Scientist: The target is a Peptidase A2 domain-containing protein from the Microgenomates group: MKLKFPYESKPTLNFGNIPTIKLKIEVETPQGFIPLLFLFDTGADVTSLPISSAGKLGINLDKCPKEPMSGYEGGNVEVYLSKLNVKFNKQTFTIPCVFSPNENVPILLGRAGIITRFNIKLDAKNKEITFEEI

The starting nanobody, numbered sequentially like the target, is: QVQLVESGGGLVQPGGSLRLSCAASRSMENTLSVGWYRQAPGKERESVASHIYLPNTYYADSVKGRFTISRDNAKNTVYLQMNSLKPEDTAVYYCTTFDWETQERSWGQGTQVTVSS

In silico complex, binder last:
């Protein structure tokens, strides 16, 4: 199965429009699947969401394991370990995720649970990214 | 349930080194987080080091630059390299893992590290 997404462009002050890979992916909640906009970040090991999003997703952080990590500005913070049920086009599967106190960054789609499922192609000519099931 | 068995503890002089090992009973393919905690007599259990799939590895301030956590998925083993040991590092050291698919946290039974002259 092959899934294709167009590149989006992000305007910049000094470099014109730069391609950005944002994926609208449905995530299961108690109210059904809702779309979330993920920034696909191959530099991220694991999918990351802000703590404020947990309630909307029906995830009780009090029941999630916590792990310390280095904070965005060098302090120590805690993240919550969880998972998401996602619908990627017509395919439903589970990925690991963390909930982070850093509310000022986009929702990141990381490698865990993703790059082991798909061969991923960046197509500059067609300005799209393709996920092909292995 | 994953069983974790720590080894490598013992008695060591200040300034010495130890390498703790933690063998997991099953594949660590779905292990999102690995970590080491310690508990000294009369004190609360505290996190010493942890590693998630995130780019950063956490170390407690008291051990930064001296301790290194690592994992070998092929051997289903977590390690803690402890250098420049101090008497205040004396504690029982516990290995822990978190499996993101089953949502289970597992703990080892601990290994004693004693740093004394």
């Amino acid at each position: 199965m092959k899934l294709k997404f167009p590149y989006e462009s992000k305007p910049t002050l000094n470099f014109g429009n730069i391609p950005t890979i944002k994926l609208k992916i449905e995530v299961e909640t108690p109210q059904g699947f809702i779309p979330l906009l993920f920034l696909f970040d191959t530099g991220a090991d694991v999918t990351s969401l802000p703590i404020s999003s947990a309630g909307k997703l029906g995830i009780n952080l009090d029941k999630c394991p916590k792990e310390p990590m280095s904070g965005y500005e060098g302090g120590n913070v805690e993240v919550y370990l969880s998972k998401l049920n996602v619908k990627f086009n017509k395919q439903t599967f589970t990925i690991p995720c963390v909930f982070s106190p850093n509310e000022n960054v986009p929702i990141l789609l990381g490698r865990a649970g993703i790059i082991t499922r798909f061969n991923i192609k960046l197509d500059a000519k067609n300005k799209e990214i393709t996920f092909e099931e292995i | 349930q994953v069983q974790l068995v720590e080894s490598g503890g013992g008695l060591v002089q200040p300034g010495g080194s130890l390498r703790l090992s933690c063998a997991a009973s099953r594949s660590m393919e779905n292990t999102l987080s690995v970590g080491w905690y310690r508990q000294a007599p009369g004190k609360e259990r505290e996190s010493v080091a942890s590693h998630i799939y995130l780019p950063n590895t956490y170390y407690a301030d008291s051990v930064k630059g001296r301790f290194t956590i690592s994992r070998d998925n092929a051997k289903n083993t977590v390690y803690l390299q402890m250098n420049s040991l101090k008497p205040e590092d004396t504690a029982v050291y516990y290995c822990t893992t978190f499996d993101w698919e089953t949502q289970e946290r597992s703990w080892g039974q601990g290994t004693q590290v004693t740093v004394s002259s």

Colleague: All structures and binding outcomes here come from computation rather than measurement.

Scientist: What does S33→Y do in the binder's CDR1?

Colleague: Predicted binding is improved, and this design becomes the baseline. Tyrosine keeps serine's hydrogen bond to target E67 and also reaches L81, plausibly covering more greasy surface. In the binder's framework, Y37 now hydrogen-bonds to E67 and S47 meets target P68, although binder L32 leaves target V46.

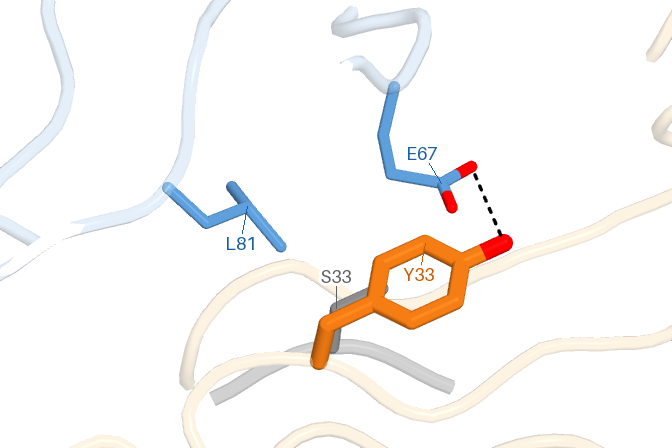
S33→Y beside target E67 and L81, with the old side chain gray, the new one orange and target residues blue. These views use one predicted model apiece and draw its polar contacts as dashes; some don't hold up in repeat predictions, and the text doesn't count them.

Scientist: How about S50→R with Y53→A, in CDR2?

Colleague: Predicted binding is sharply reduced, so the baseline stands. S50 only grazes target P68, while Y53 rests on target A112. The new design has no reliable modelled placement. Arginine may crowd the interface, but the two swaps cannot be separated.

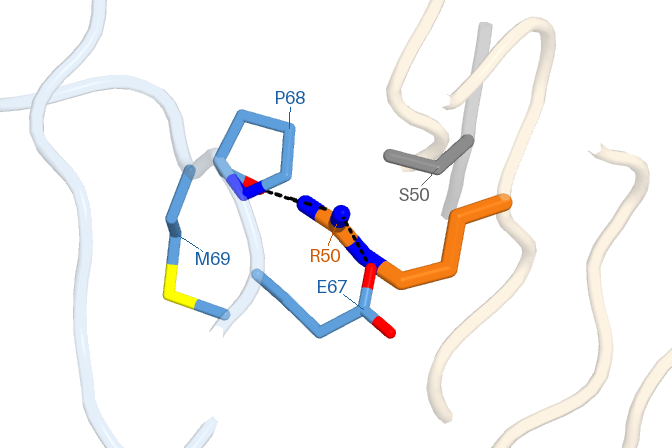
S50→R with target E67, P68 and M69.

Scientist: And F98→I in CDR3?

Colleague: Predicted binding is essentially unchanged, and we keep F98. Phenylalanine lies against target P65 and L81, whereas isoleucine reaches only P65. Binder N56 loses its backbone hydrogen bond to target D45, but binder Q103 gains a bond to L81's backbone and Y58 meets target M69, perhaps compensating.

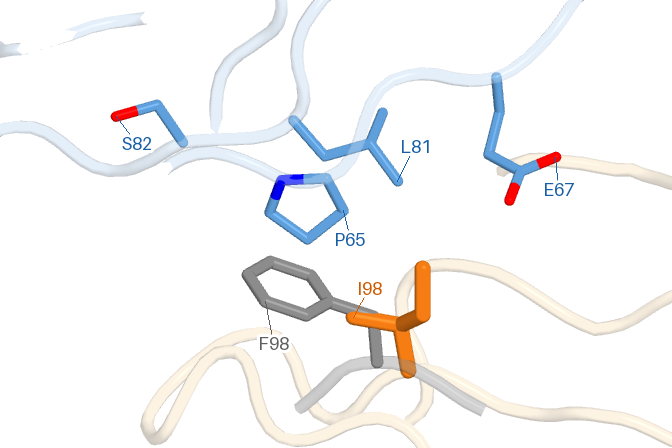
F98→I with target P65, E67, L81 and S82.

Scientist: What happens with Y53→E and Y58→D in CDR2?

Colleague: This pair leaves predicted binding greatly reduced and is dropped. In the baseline, Y53 touches target A112 and Y58 lies on P68 and N76. No trustworthy binding arrangement emerges with the acids. Added negative charge may suit a site containing D45 and E67 poorly, though either swap could be responsible.

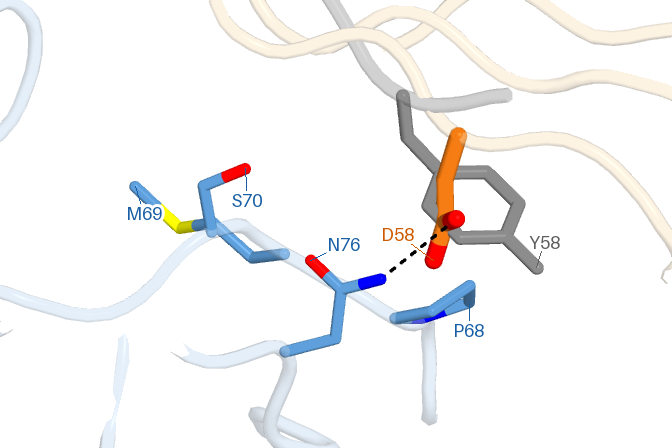
Y58→D with target P68, M69, S70 and N76.

Scientist: Take L32→T in CDR1 with F98→M in CDR3.

Colleague: Predicted binding is reduced, and neither carries forward. Methionine preserves phenylalanine's contacts with target P65 and L81, but threonine keeps only P96 of leucine's partners, losing L81. CDR2 also rearranges, with Y53 moving from target A112 to V46 and M69. Poorer hydrophobic cover at binder position 32 is a plausible cause, though not an isolated one.

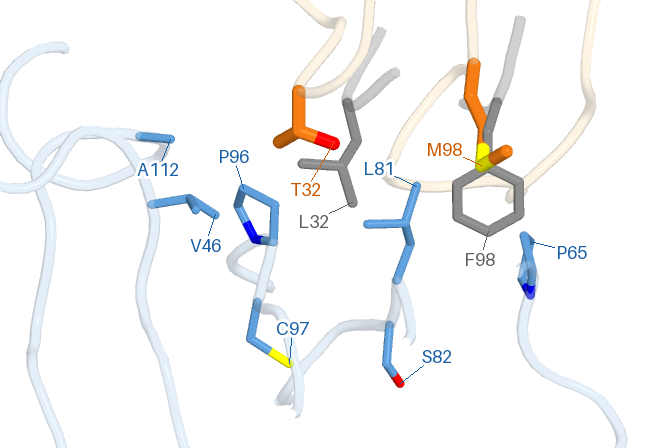
L32→T and F98→M around target P65, L81 and P96.

Scientist: What about Y53→L plus P55→R in CDR2?

Colleague: Together they give improved predicted binding and become the baseline. Leucine settles against target D45 and V46, where tyrosine met A112. Proline hardly touches the target, but arginine forms a salt bridge with D45 and hydrogen-bonds to G43's backbone, despite sitting near the target's positive R111. The backbones of binder L54 and R55 now bond to D45 in place of N56's. The gain could reflect how the whole loop sits, rather than any particular side-chain contact.

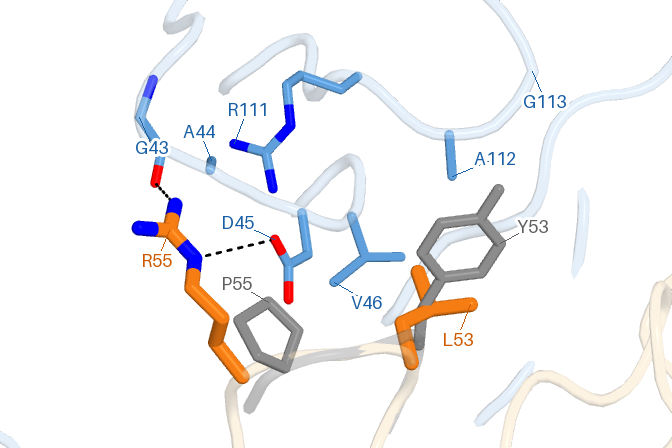
Y53→L and P55→R near target G43, D45, V46, R111 and A112.

Scientist: Suppose we combine L32→N in CDR1 with L53→E in CDR2.

Colleague: Predicted binding is heavily reduced, so both leucines stay. Asparagine loses target L81 and only brushes P96. Glutamate gives up D45 and V46 without finding a stable partner, and the binder's L54 and R55 lose hydrogen bonds to D45 and G43, respectively. Repulsion from D45 and lost hydrophobic packing could each contribute.

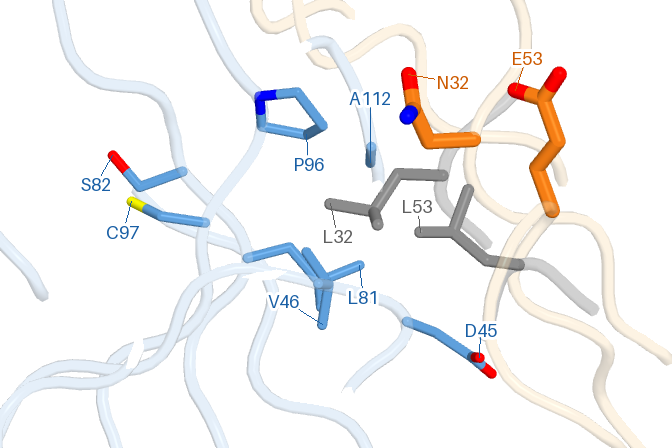
L32→N and L53→E near target D45, V46, L81 and P96.

Scientist: Does T57→N in CDR2 matter?

Colleague: It leaves predicted binding about unchanged, and T57 stays. Both residues hydrogen-bond to target S70 through their own backbone, which probably makes the side chain secondary. Binder R55 loses its bond to target G43 at no evident cost.

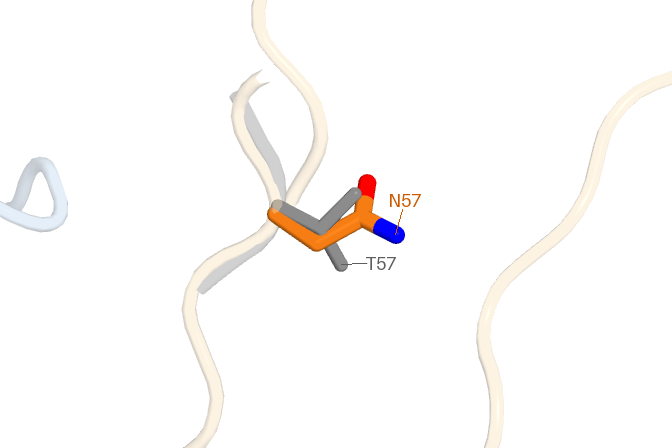
T57→N, with no target residue close enough to be drawn.

Scientist: How does Y33→E in CDR1 fare with I52→Y in CDR2?

Colleague: Predicted binding is severely reduced, and the baseline holds. Y33's contacts with target E67 and L81 are at stake, as is I52's packing on M69, but the new complex is too uncertain to read. Glutamate might repel E67, or the larger tyrosine might crowd M69.

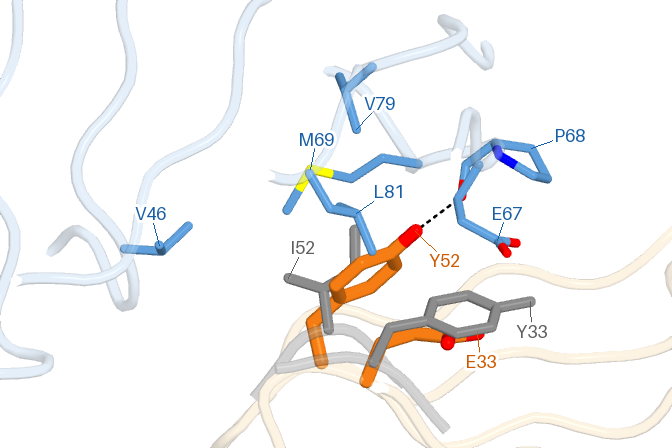
Y33→E and I52→Y around target E67, M69 and L81.

Scientist: And Y58→N in CDR2?

Colleague: Predicted binding comes out nearly unchanged, so we retain Y58. The ring rests on target P68 and N76. Asparagine instead touches P68 and M69 and hydrogen-bonds to P68's backbone and to S70. Polar bonds seem to make up for the missing ring.

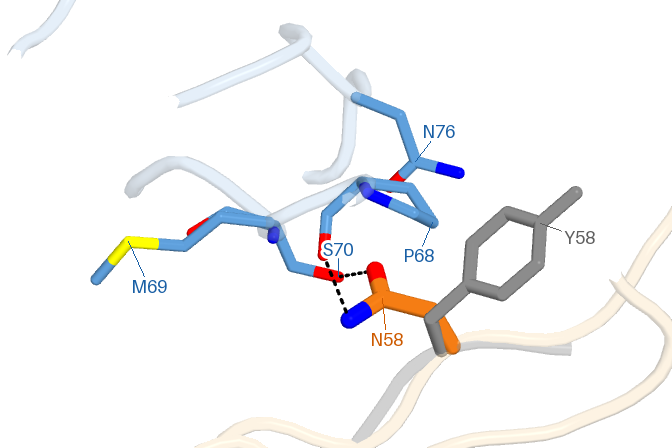
Y58→N with target P68, M69, S70 and N76.

Scientist: What comes of E101→Y in CDR3?

Colleague: Predicted binding is effectively unchanged, and the swap is not kept. Either residue uses its backbone to hydrogen-bond to target K83, which likely explains why trading an acid for a ring matters so little.

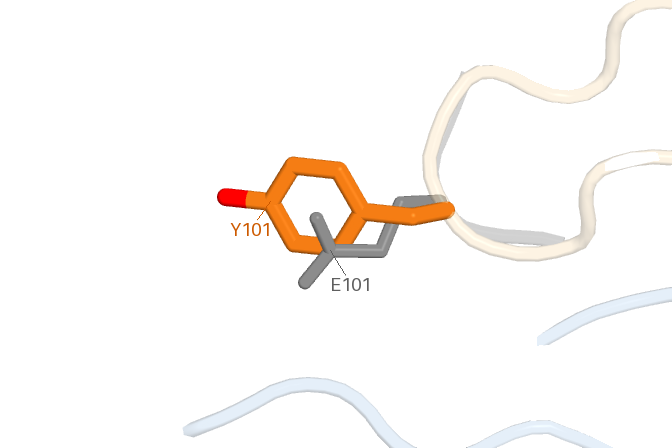
E101→Y, with no target residue near enough to be drawn.

Scientist: Consider L53→I in CDR2.

Colleague: With isoleucine, predicted binding is much the same, so leucine remains. Both lie against target D45 and V46, and isoleucine also touches A112. Their similar size and hydrophobicity appear to make them interchangeable here.

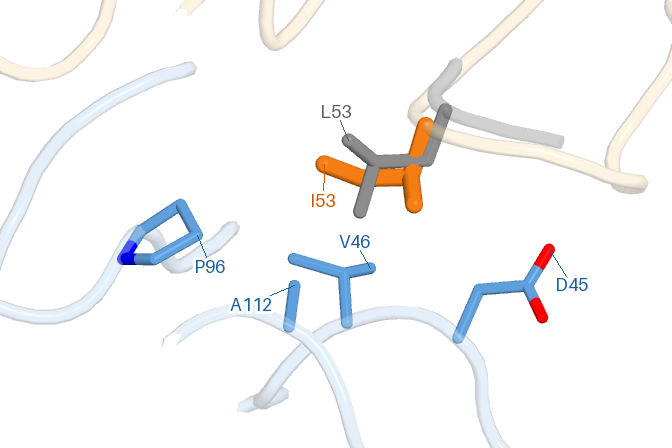
L53→I with target D45, V46, P96 and A112.

Scientist: What does W100→Y do in CDR3?

Colleague: Predicted binding is improved, making this design the baseline. Tyrosine sits on target T94, I95 and P96, just as tryptophan does. The smaller ring may fit that strand more comfortably, but the contacts themselves don't explain the gain.

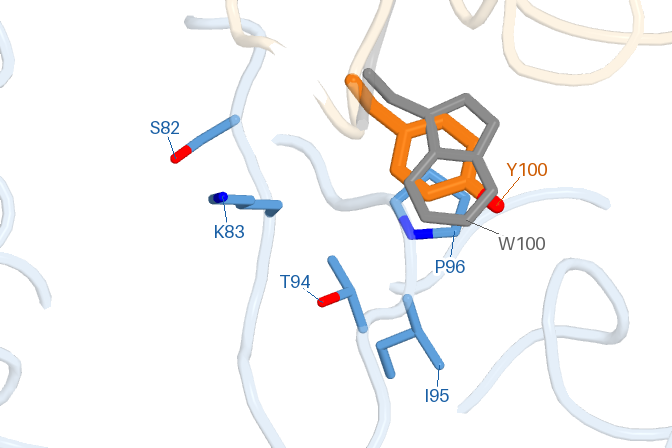
W100→Y beside target T94, I95 and P96.

Scientist: And F98→W, also in CDR3?

Colleague: Here predicted binding is about unchanged, and F98 stays. Tryptophan keeps target P65 and L81 and extends to S82. Since isoleucine is tolerated too, this spot seems to accept hydrophobic side chains of varied size without rewarding bulk.

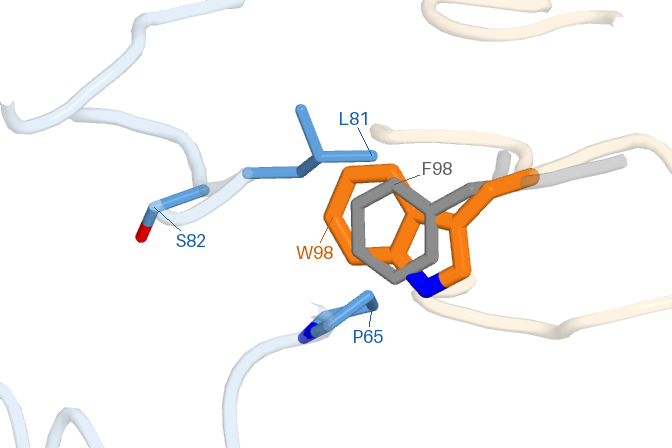
F98→W with target P65, L81 and S82.

Scientist: What about L53→G together with R55→G in CDR2?

Colleague: Predicted binding is roughly unchanged, so the baseline is retained. Leucine's packing on target D45, V46 and A112 all but vanishes, and arginine's salt bridge and hydrogen bonds go, along with its charge near R111. Binder L54 gives up its bond to D45 and settles on R111 and A112, while N56's backbone bonds to D45 again. The more flexible loop apparently finds another fit, so neither side chain looks indispensable.

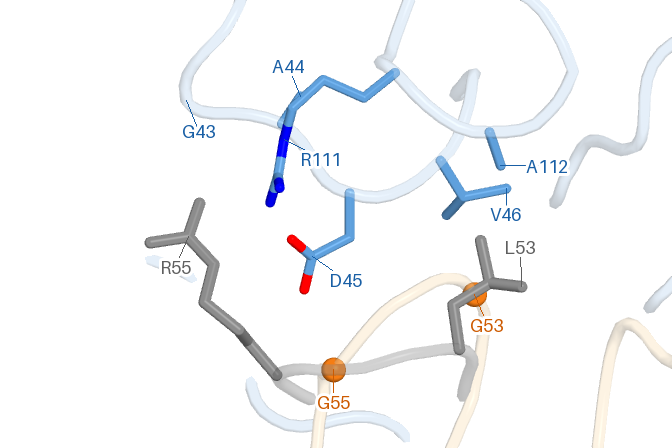
L53→G and R55→G near target G43, D45, V46, R111 and A112.

Scientist: Which design is best overall?

Colleague: The one carrying S33→Y, Y53→L, P55→R and W100→Y. Its predicted binding is greatly improved over the start, and its interface is modelled with confidence: QVQLVESGGGLVQPGGSLRLSCAASRSMENTLYVGWYRQAPGKERESVASHILLRNTYYADSVKGRFTISRDNAKNTVYLQMNSLKPEDTAVYYCTTFDYETQERSWGQGTQVTVSS

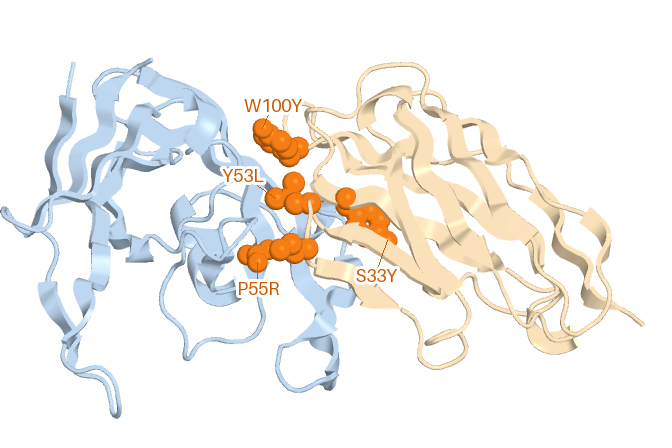
The final complex, with the target pale blue, the binder pale orange and side chains that differ from the start as orange spheres.

Scientist: So what does this target want from a binder?

Colleague: The predictions favor hydrophobic cover over target P65, L81 and P96, supplied by binder L32, Y33 and F98, with latitude in size at 98. They also favor polar partners for target E67, namely binder Y33, Y37 and R105. Tyrosine is preferred to serine at binder position 33, and to tryptophan at 100, where it lies along target T94 to P96.

In CDR2, I52 covers target M69, and position 58 accepts tyrosine or asparagine against P68. Leucine or isoleucine at 53 with arginine at 55 suits the surface around target D45, although a glycine pair does about as well. Binder positions 57 and 101 bond through their backbones and tolerate the swaps tried.

The predictions disfavor designs that add acids at binder positions 33, 53 or 58, make 32 polar, or enlarge 50 or 52. Each warning comes from paired swaps, so the individual culprits remain uncertain.